Interviewer: An arginine sits on one of this target's strands, in a site that mixes charged residues with valines and isoleucines. The target is cobalamin synthesis protein P47K from Betaproteobacteria, possibly just one domain of it.

Target sequence: MHHHRDDIHSFVFESERAFDPMKLERYIGSLTSVYGPDMLRYKGVLYLDGVDRRVVFQGVHMLAVSDALDPWGTRTPSSKIVFIGRNLPEEAICRGLATCLVR

Starting binder: DPSFEKTVRSIRIALSEFKDPNFPGYSRSDYENLLKVIDILLEIEPPENQKELRKLKKELEKLMNQ

Modelled complex:
Amino acid sequence: MHHHRDDIHSFVFESERAFDPMKLERYIGSLTSVYGPDMLRYKGVLYLDGVDRRVVFQGVHMLAVSDALDPWGTRTPSSKIVFIGRNLPEEAICRGLATCLVR
Amino acid sequence: DPSFEKTVRSIRIALSEFKDPNFPGYSRSDYENLLKVIDILLEIEPPENQKELRKLKKELEKLMNQ
């Protein structure tokens, strides 16, 4: 039973392009609605357009200012988001995330 | 932390399936993807979560070397 539908999969999305915070929030909301918490786990740090700090991303509390971490400082800003779950459409999710990038 | 506990549980399920003959379809790329996930979590998680993540990484590396 090679690669059946209940196999666990994981992947990473990385980008040095900033996310549009509003597009990203809408996309993640749609994604979690379709796949639900039991089928999709995600966590990461975001580079958001207009935000000079690293922002922790997980669950429904995305983009809250109180979740901001330290400034980027000398680091090259980048988003890194991990996904773990079953039946995750990696290519579709990564394409959707890419549509939320501003530059 | 309930979110971290859920993340760890998901990784442990994956590790147990990698070892299980009833799930023989996992490839090298599945192992490599999970390793990359753990490495990114090590980069972003607070210090209190690091020990558990290092333990998970070591277990995965052991499976990858079989």

How does this minibinder sit?

Designer: Two helices and the loop between them lie against the target, with helix 1 passing that arginine, R41. Every structure and outcome here is a model's prediction, plausible but never measured.

Interviewer: The first round is L34→I, in binder helix 2. What happens?

Designer: It is a predicted loss against the starting design. L34 makes a backbone hydrogen bond to target S10, while the variant has no reliable pose. Isoleucine branches close to the backbone and may fit this helix less comfortably, but that is an inference. L34 stays.

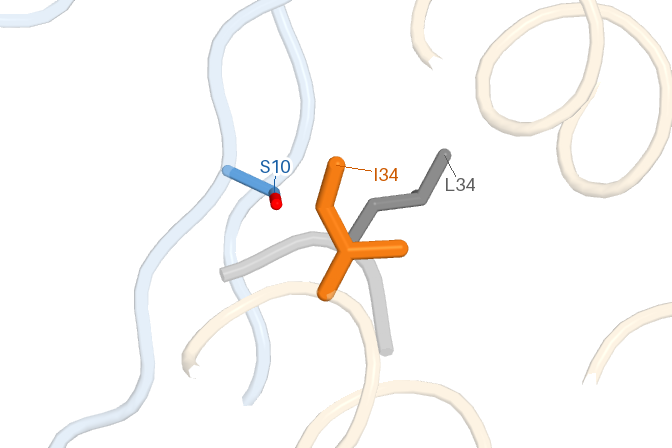
L34→I beside target S10, with the old side chain gray, the new one orange and target residues blue. The close-ups each come from a single predicted structure, whose polar contacts are dashed; the text follows the consensus of the predictions, so the two can differ.

Interviewer: What about I40→L + E43→R, in the same helix?

Designer: The pair underperforms in silico and is dropped. Binder I40 rests against target V12, K80 and V82, and binder E43 forms a salt bridge with K80. The variant's placement is uncertain. Arginine would face that lysine with a like charge, though neither replacement can be blamed separately.

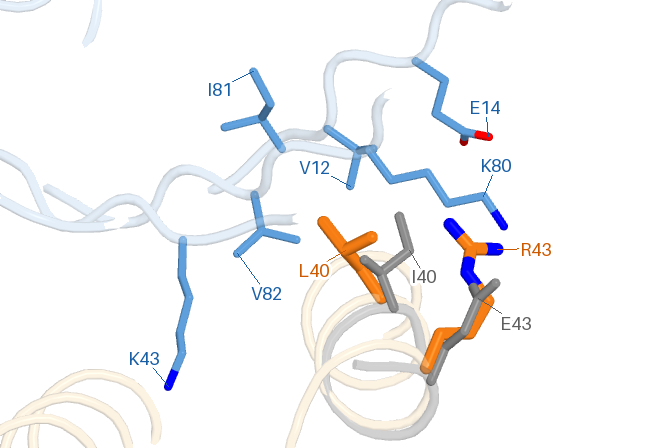
I40→L + E43→R laid onto the earlier pose, near target V12, K43, K80 and V82.

Interviewer: And K6→Y, in helix 1?

Designer: Predicted affinity rises sharply, making this the current lead. The lysine holds a positive charge close to target R41. Tyrosine keeps contact with R41 and also reaches target V60, so relief of repulsion and a broad ring to lie against probably both help. Binder E17 and V37 also pick up contacts with target I8 and S10, respectively.

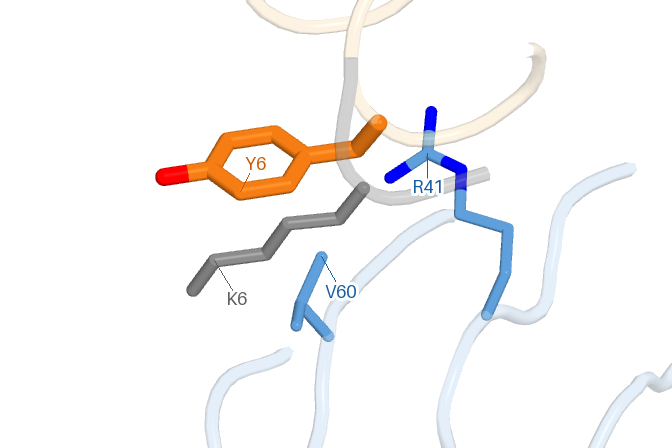
K6→Y with target R41 and V60.

Interviewer: How does Y26→F do, in the connecting loop?

Designer: Computed binding goes down steeply, so tyrosine stays. Y26 lies against target D7 and I8 and hydrogen-bonds to the backbone of I8. Phenylalanine lacks only the hydroxyl, yet the model can no longer place the binder with confidence. That suggests the hydroxyl anchors the loop.

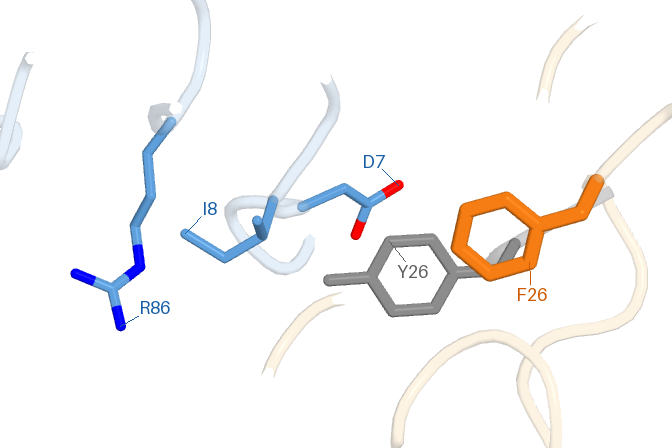
Y26→F with target D7, I8 and R86.

Interviewer: Next comes I11→L + E45→N, in helix 1 and just past helix 2.

Designer: That is a large predicted loss, with no dependable pose, and both are discarded. Binder I11 only grazes target I84, whereas binder E45 forms a salt bridge with target K43. Neutral asparagine cannot supply that charge pairing, but the leucine could also contribute to the loss.

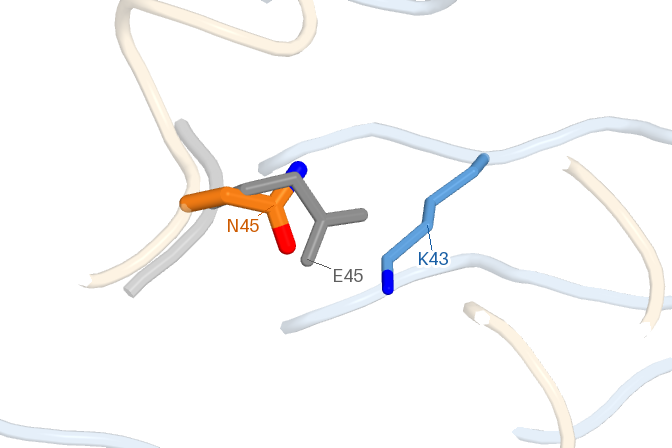
E45→N laid onto the earlier pose, beside target K43.

Interviewer: What does I40→T do?

Designer: It outperforms the current lead in silico and takes over. Isoleucine touches target K80 and V82 in that design, and threonine touches V12 as well. A smaller, partly polar side chain may suit this border between valines and a lysine. Elsewhere, binder D1 gains a salt bridge with target K43 and binder I11 meets target I84, while binder S3 loses hydrogen bonds to target R41 and Y6 leaves target V60. With so much shifting, the cause is unclear.

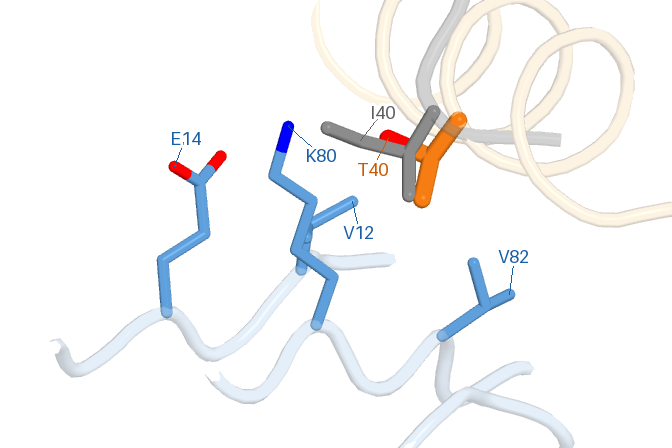
I40→T with target V12, E14, K80 and V82.

Interviewer: And I44→M, at the end of helix 2?

Designer: Computed binding is essentially unchanged, so it is not adopted here. Isoleucine contacts target G44 and V45, while the longer, flexible methionine contacts target K43, G44 and K80. Binder S3 and T7 gain hydrogen bonds to target R41, but the new D1 and I11 contacts go. It looks like an even trade.

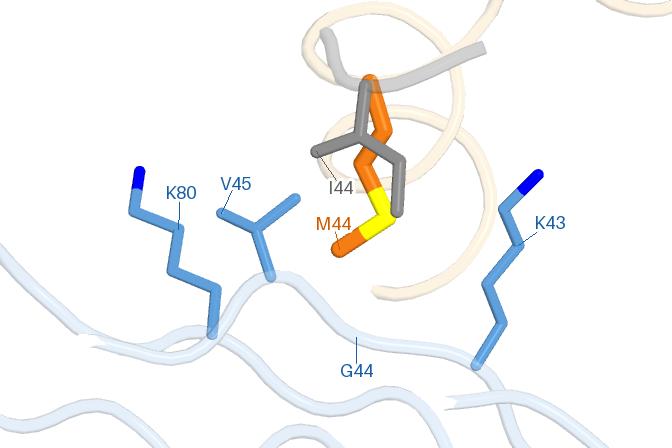
I44→M with target K43, G44, V45 and K80.

Interviewer: How about E17→A + L41→V, one in each helix?

Designer: The variant is expected to be a much weaker binder, and its pose is unresolved. Binder E17 forms a salt bridge with target R86, and binder L41 leans on target V82. Alanine removes the charge and valine shortens the reach. Either could matter, and both original residues stay.

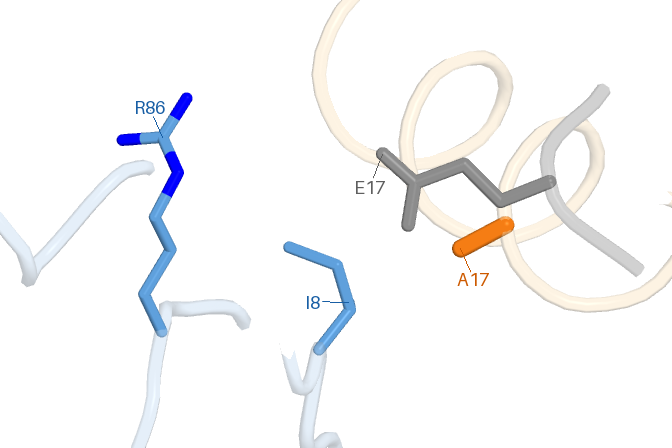
E17→A with target I8 and R86.

Interviewer: What comes of F23→K, in the loop?

Designer: A predicted gain, and it becomes the current lead. The contacts offer little explanation: phenylalanine has no consistent partner on the target, and lysine comes near the like charge of target R86. Binder T7 gains a hydrogen bond to target R41, while the D1 and I11 contacts disappear. Perhaps the loop simply favors a polar residue here.

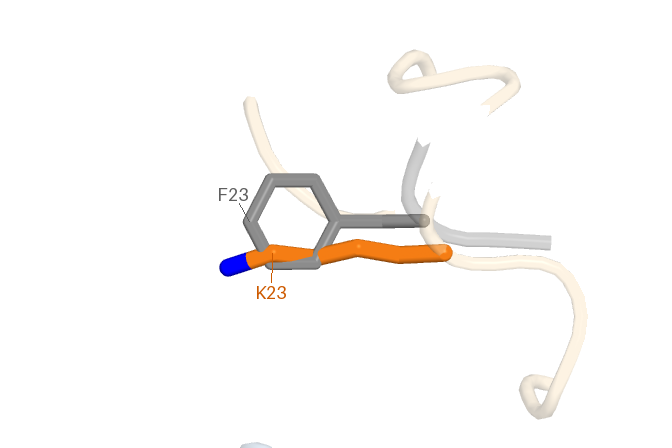
F23→K, with no target residue close enough to be drawn.

Interviewer: And V37→A, midway along helix 2?

Designer: Predicted affinity holds about level, and valine is retained. V37 nestles against target S10, F11, V82 and I84, whereas alanine only brushes target S10, V12 and V82. Alanine's preference for helices might offset the thinner packing, but the contacts alone do not account for the tie.

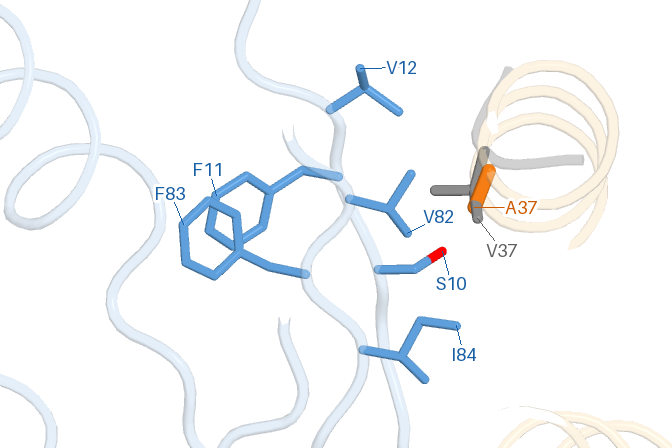
V37→A with target S10, F11, V12, V82 and I84.

Interviewer: What about S3→Y, near the start of helix 1?

Designer: It performs about equally in silico, so serine stays. Both residues make a backbone hydrogen bond to target R41. Tyrosine gives up serine's hydrogen bond to target Q58 and instead spreads over target R41, Q58 and V65. The added surface may just compensate for the lost bond.

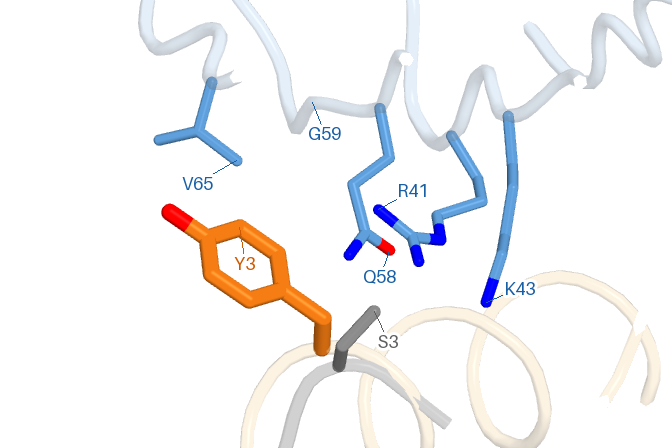
S3→Y with target R41, Q58 and V65.

Interviewer: How does L34→F fare?

Designer: Computed binding goes down, and leucine is kept. The ring touches target I8, H9, S10 and I84, but the backbone hydrogen bond to S10 is gone, and binder V37 loses touch with target S10 and F11. Together with the isoleucine result, this suggests leucine's shape helps the helix seat properly.

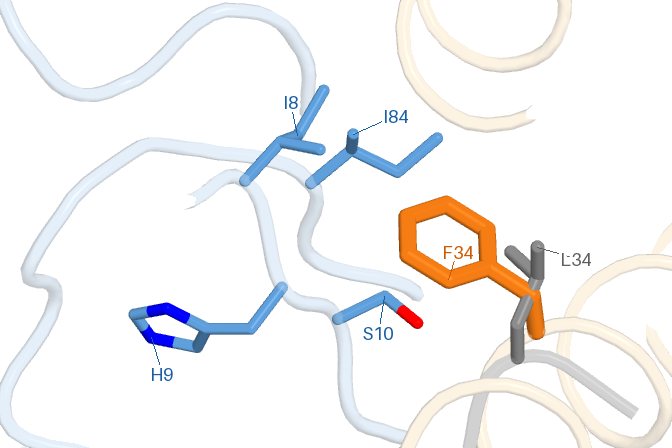
L34→F with target I8, H9, S10 and I84.

Interviewer: Then K36→R + V37→I, neighbors in helix 2?

Designer: Predicted affinity falls, and neither is carried forward. Binder K36 touches target V12 and forms a salt bridge with target E14. Arginine keeps the first contact but loses the bridge, despite having the same charge. Isoleucine adds target V12 to valine's partners. The lost bridge or extra crowding could be responsible.

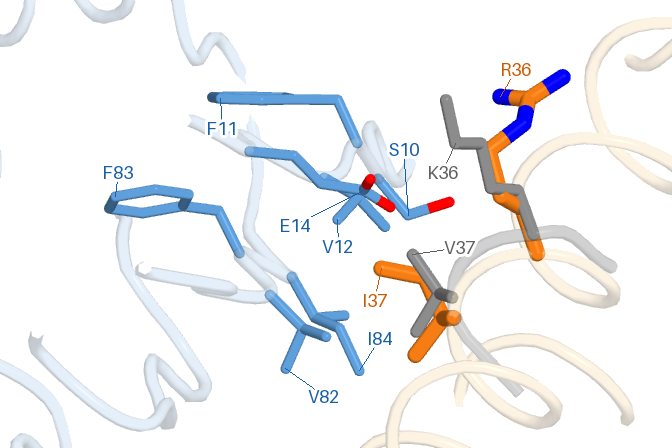
K36→R + V37→I with target S10, V12, E14, V82 and I84.

Interviewer: What happens with L41→Y + I44→Y?

Designer: The pair underperforms badly in silico and is set aside. Binder Y41 keeps leucine's contact with target V82 and adds target K43. Binder Y44 keeps target G44 and V45 and also touches K43, hydrogen-bonding to its backbone. Those additions do not explain a loss. Two bulky rings a helical turn apart may be hard to accommodate.

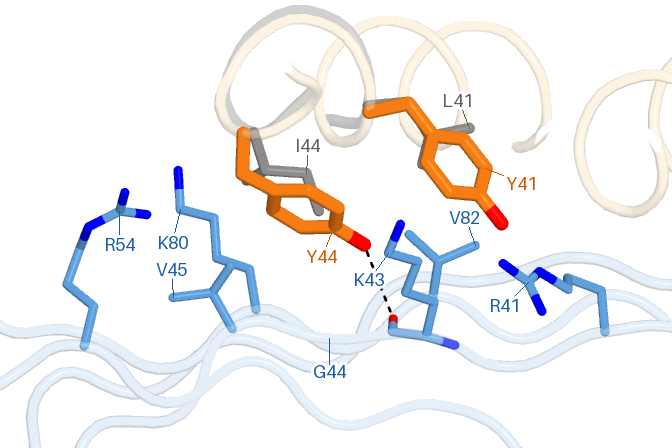
L41→Y + I44→Y with target K43, G44, V45 and V82.

Interviewer: And Y6→F + S10→P, both in helix 1?

Designer: There is no clear predicted gain or loss, so the current lead stands. Phenylalanine lies against target R41 as tyrosine does, which hints that the ring matters more than the hydroxyl here. Binder S10 touches target I84, and proline adds target L40. Proline tends to strain helices, so opposing effects could be cancelling.

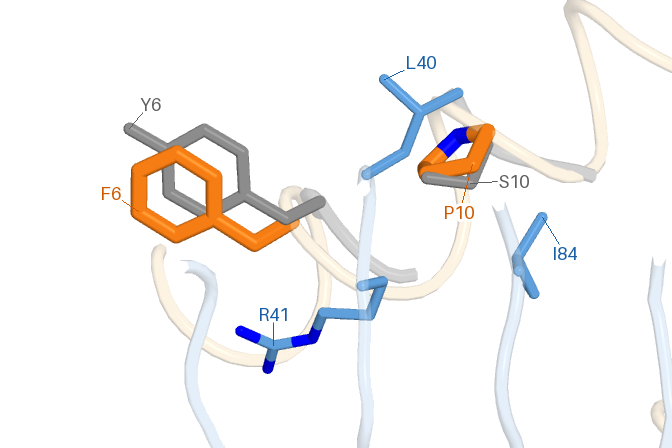
Y6→F + S10→P with target L40, R41 and I84.

Interviewer: What about S3→E + I44→M?

Designer: This is expected to be a stronger binder, and both replacements enter the current lead. Glutamate keeps the backbone hydrogen bond to target R41 and adds a salt bridge to it, touching target Q58 where serine made a hydrogen bond. Methionine again swaps target V45 for K43 and K80. Since I44→M alone made little difference in an earlier design, the new bridge is a plausible cause, but S3→E never appears by itself.

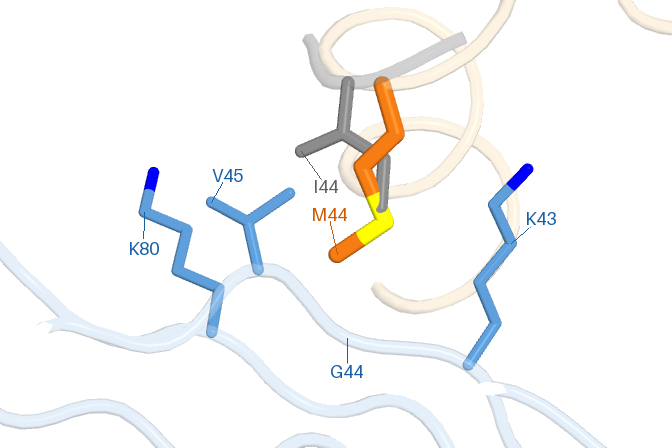
I44→M with target K43, G44, V45 and K80.

Interviewer: And L41→M?

Designer: Computed binding hardly moves, and leucine remains. Both side chains contact target V82, although binder V37 loses its contact with target V12. Methionine seems an adequate substitute, being nonpolar and similar in size.

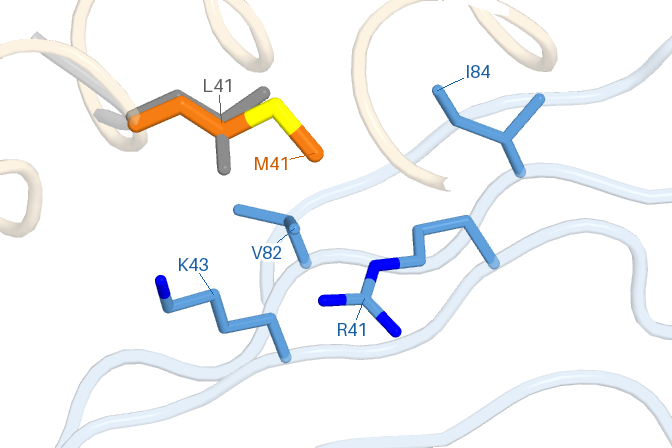
L41→M with target R41, K43, V82 and I84.

Interviewer: Which design is best overall?

Designer: The one carrying S3→E + K6→Y + F23→K + I40→T + I44→M. It shows a large predicted gain over the start, with a confidently modelled interface.

Final binder: DPEFEYTVRSIRIALSEFKDPNKPGYSRSDYENLLKVIDTLLEMEPPENQKELRKLKKELEKLMNQ

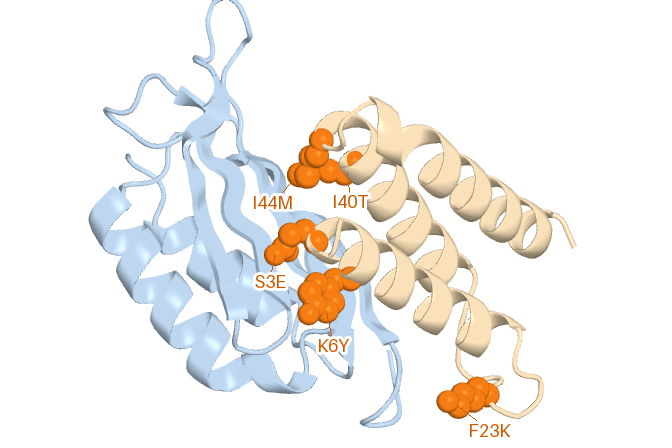
The final complex, with the target pale blue, the binder pale orange and the side chains that differ from the start as orange spheres.

Interviewer: So what does this target want from a binder?

Designer: Around target R41, the predictions favor an aromatic ring at binder position 6 in place of lysine, and probably an acid at position 3. In the loop they favor keeping Y26, whose hydroxyl can bond to the backbone of target I8. They also prefer lysine to phenylalanine at binder position 23, for unclear reasons.

Along helix 2, modest side chains suit the patch formed by target V12, V82 and I84: leucine at binder position 34, valine or alanine at 37, threonine at 40, leucine or methionine at 41, and isoleucine or methionine at 44. Salt bridges surround that patch, joining binder E17, K36, E43 and E45 to target R86, E14, K80 and K43, respectively. Every variant that replaces one of these binder residues is a predicted loss, though always alongside a second replacement.

The predictions argue against disturbing those charges, removing the Y26 hydroxyl, or putting rings at binder position 34 or at 41 and 44 together. Touching more of the target does not by itself raise predicted affinity.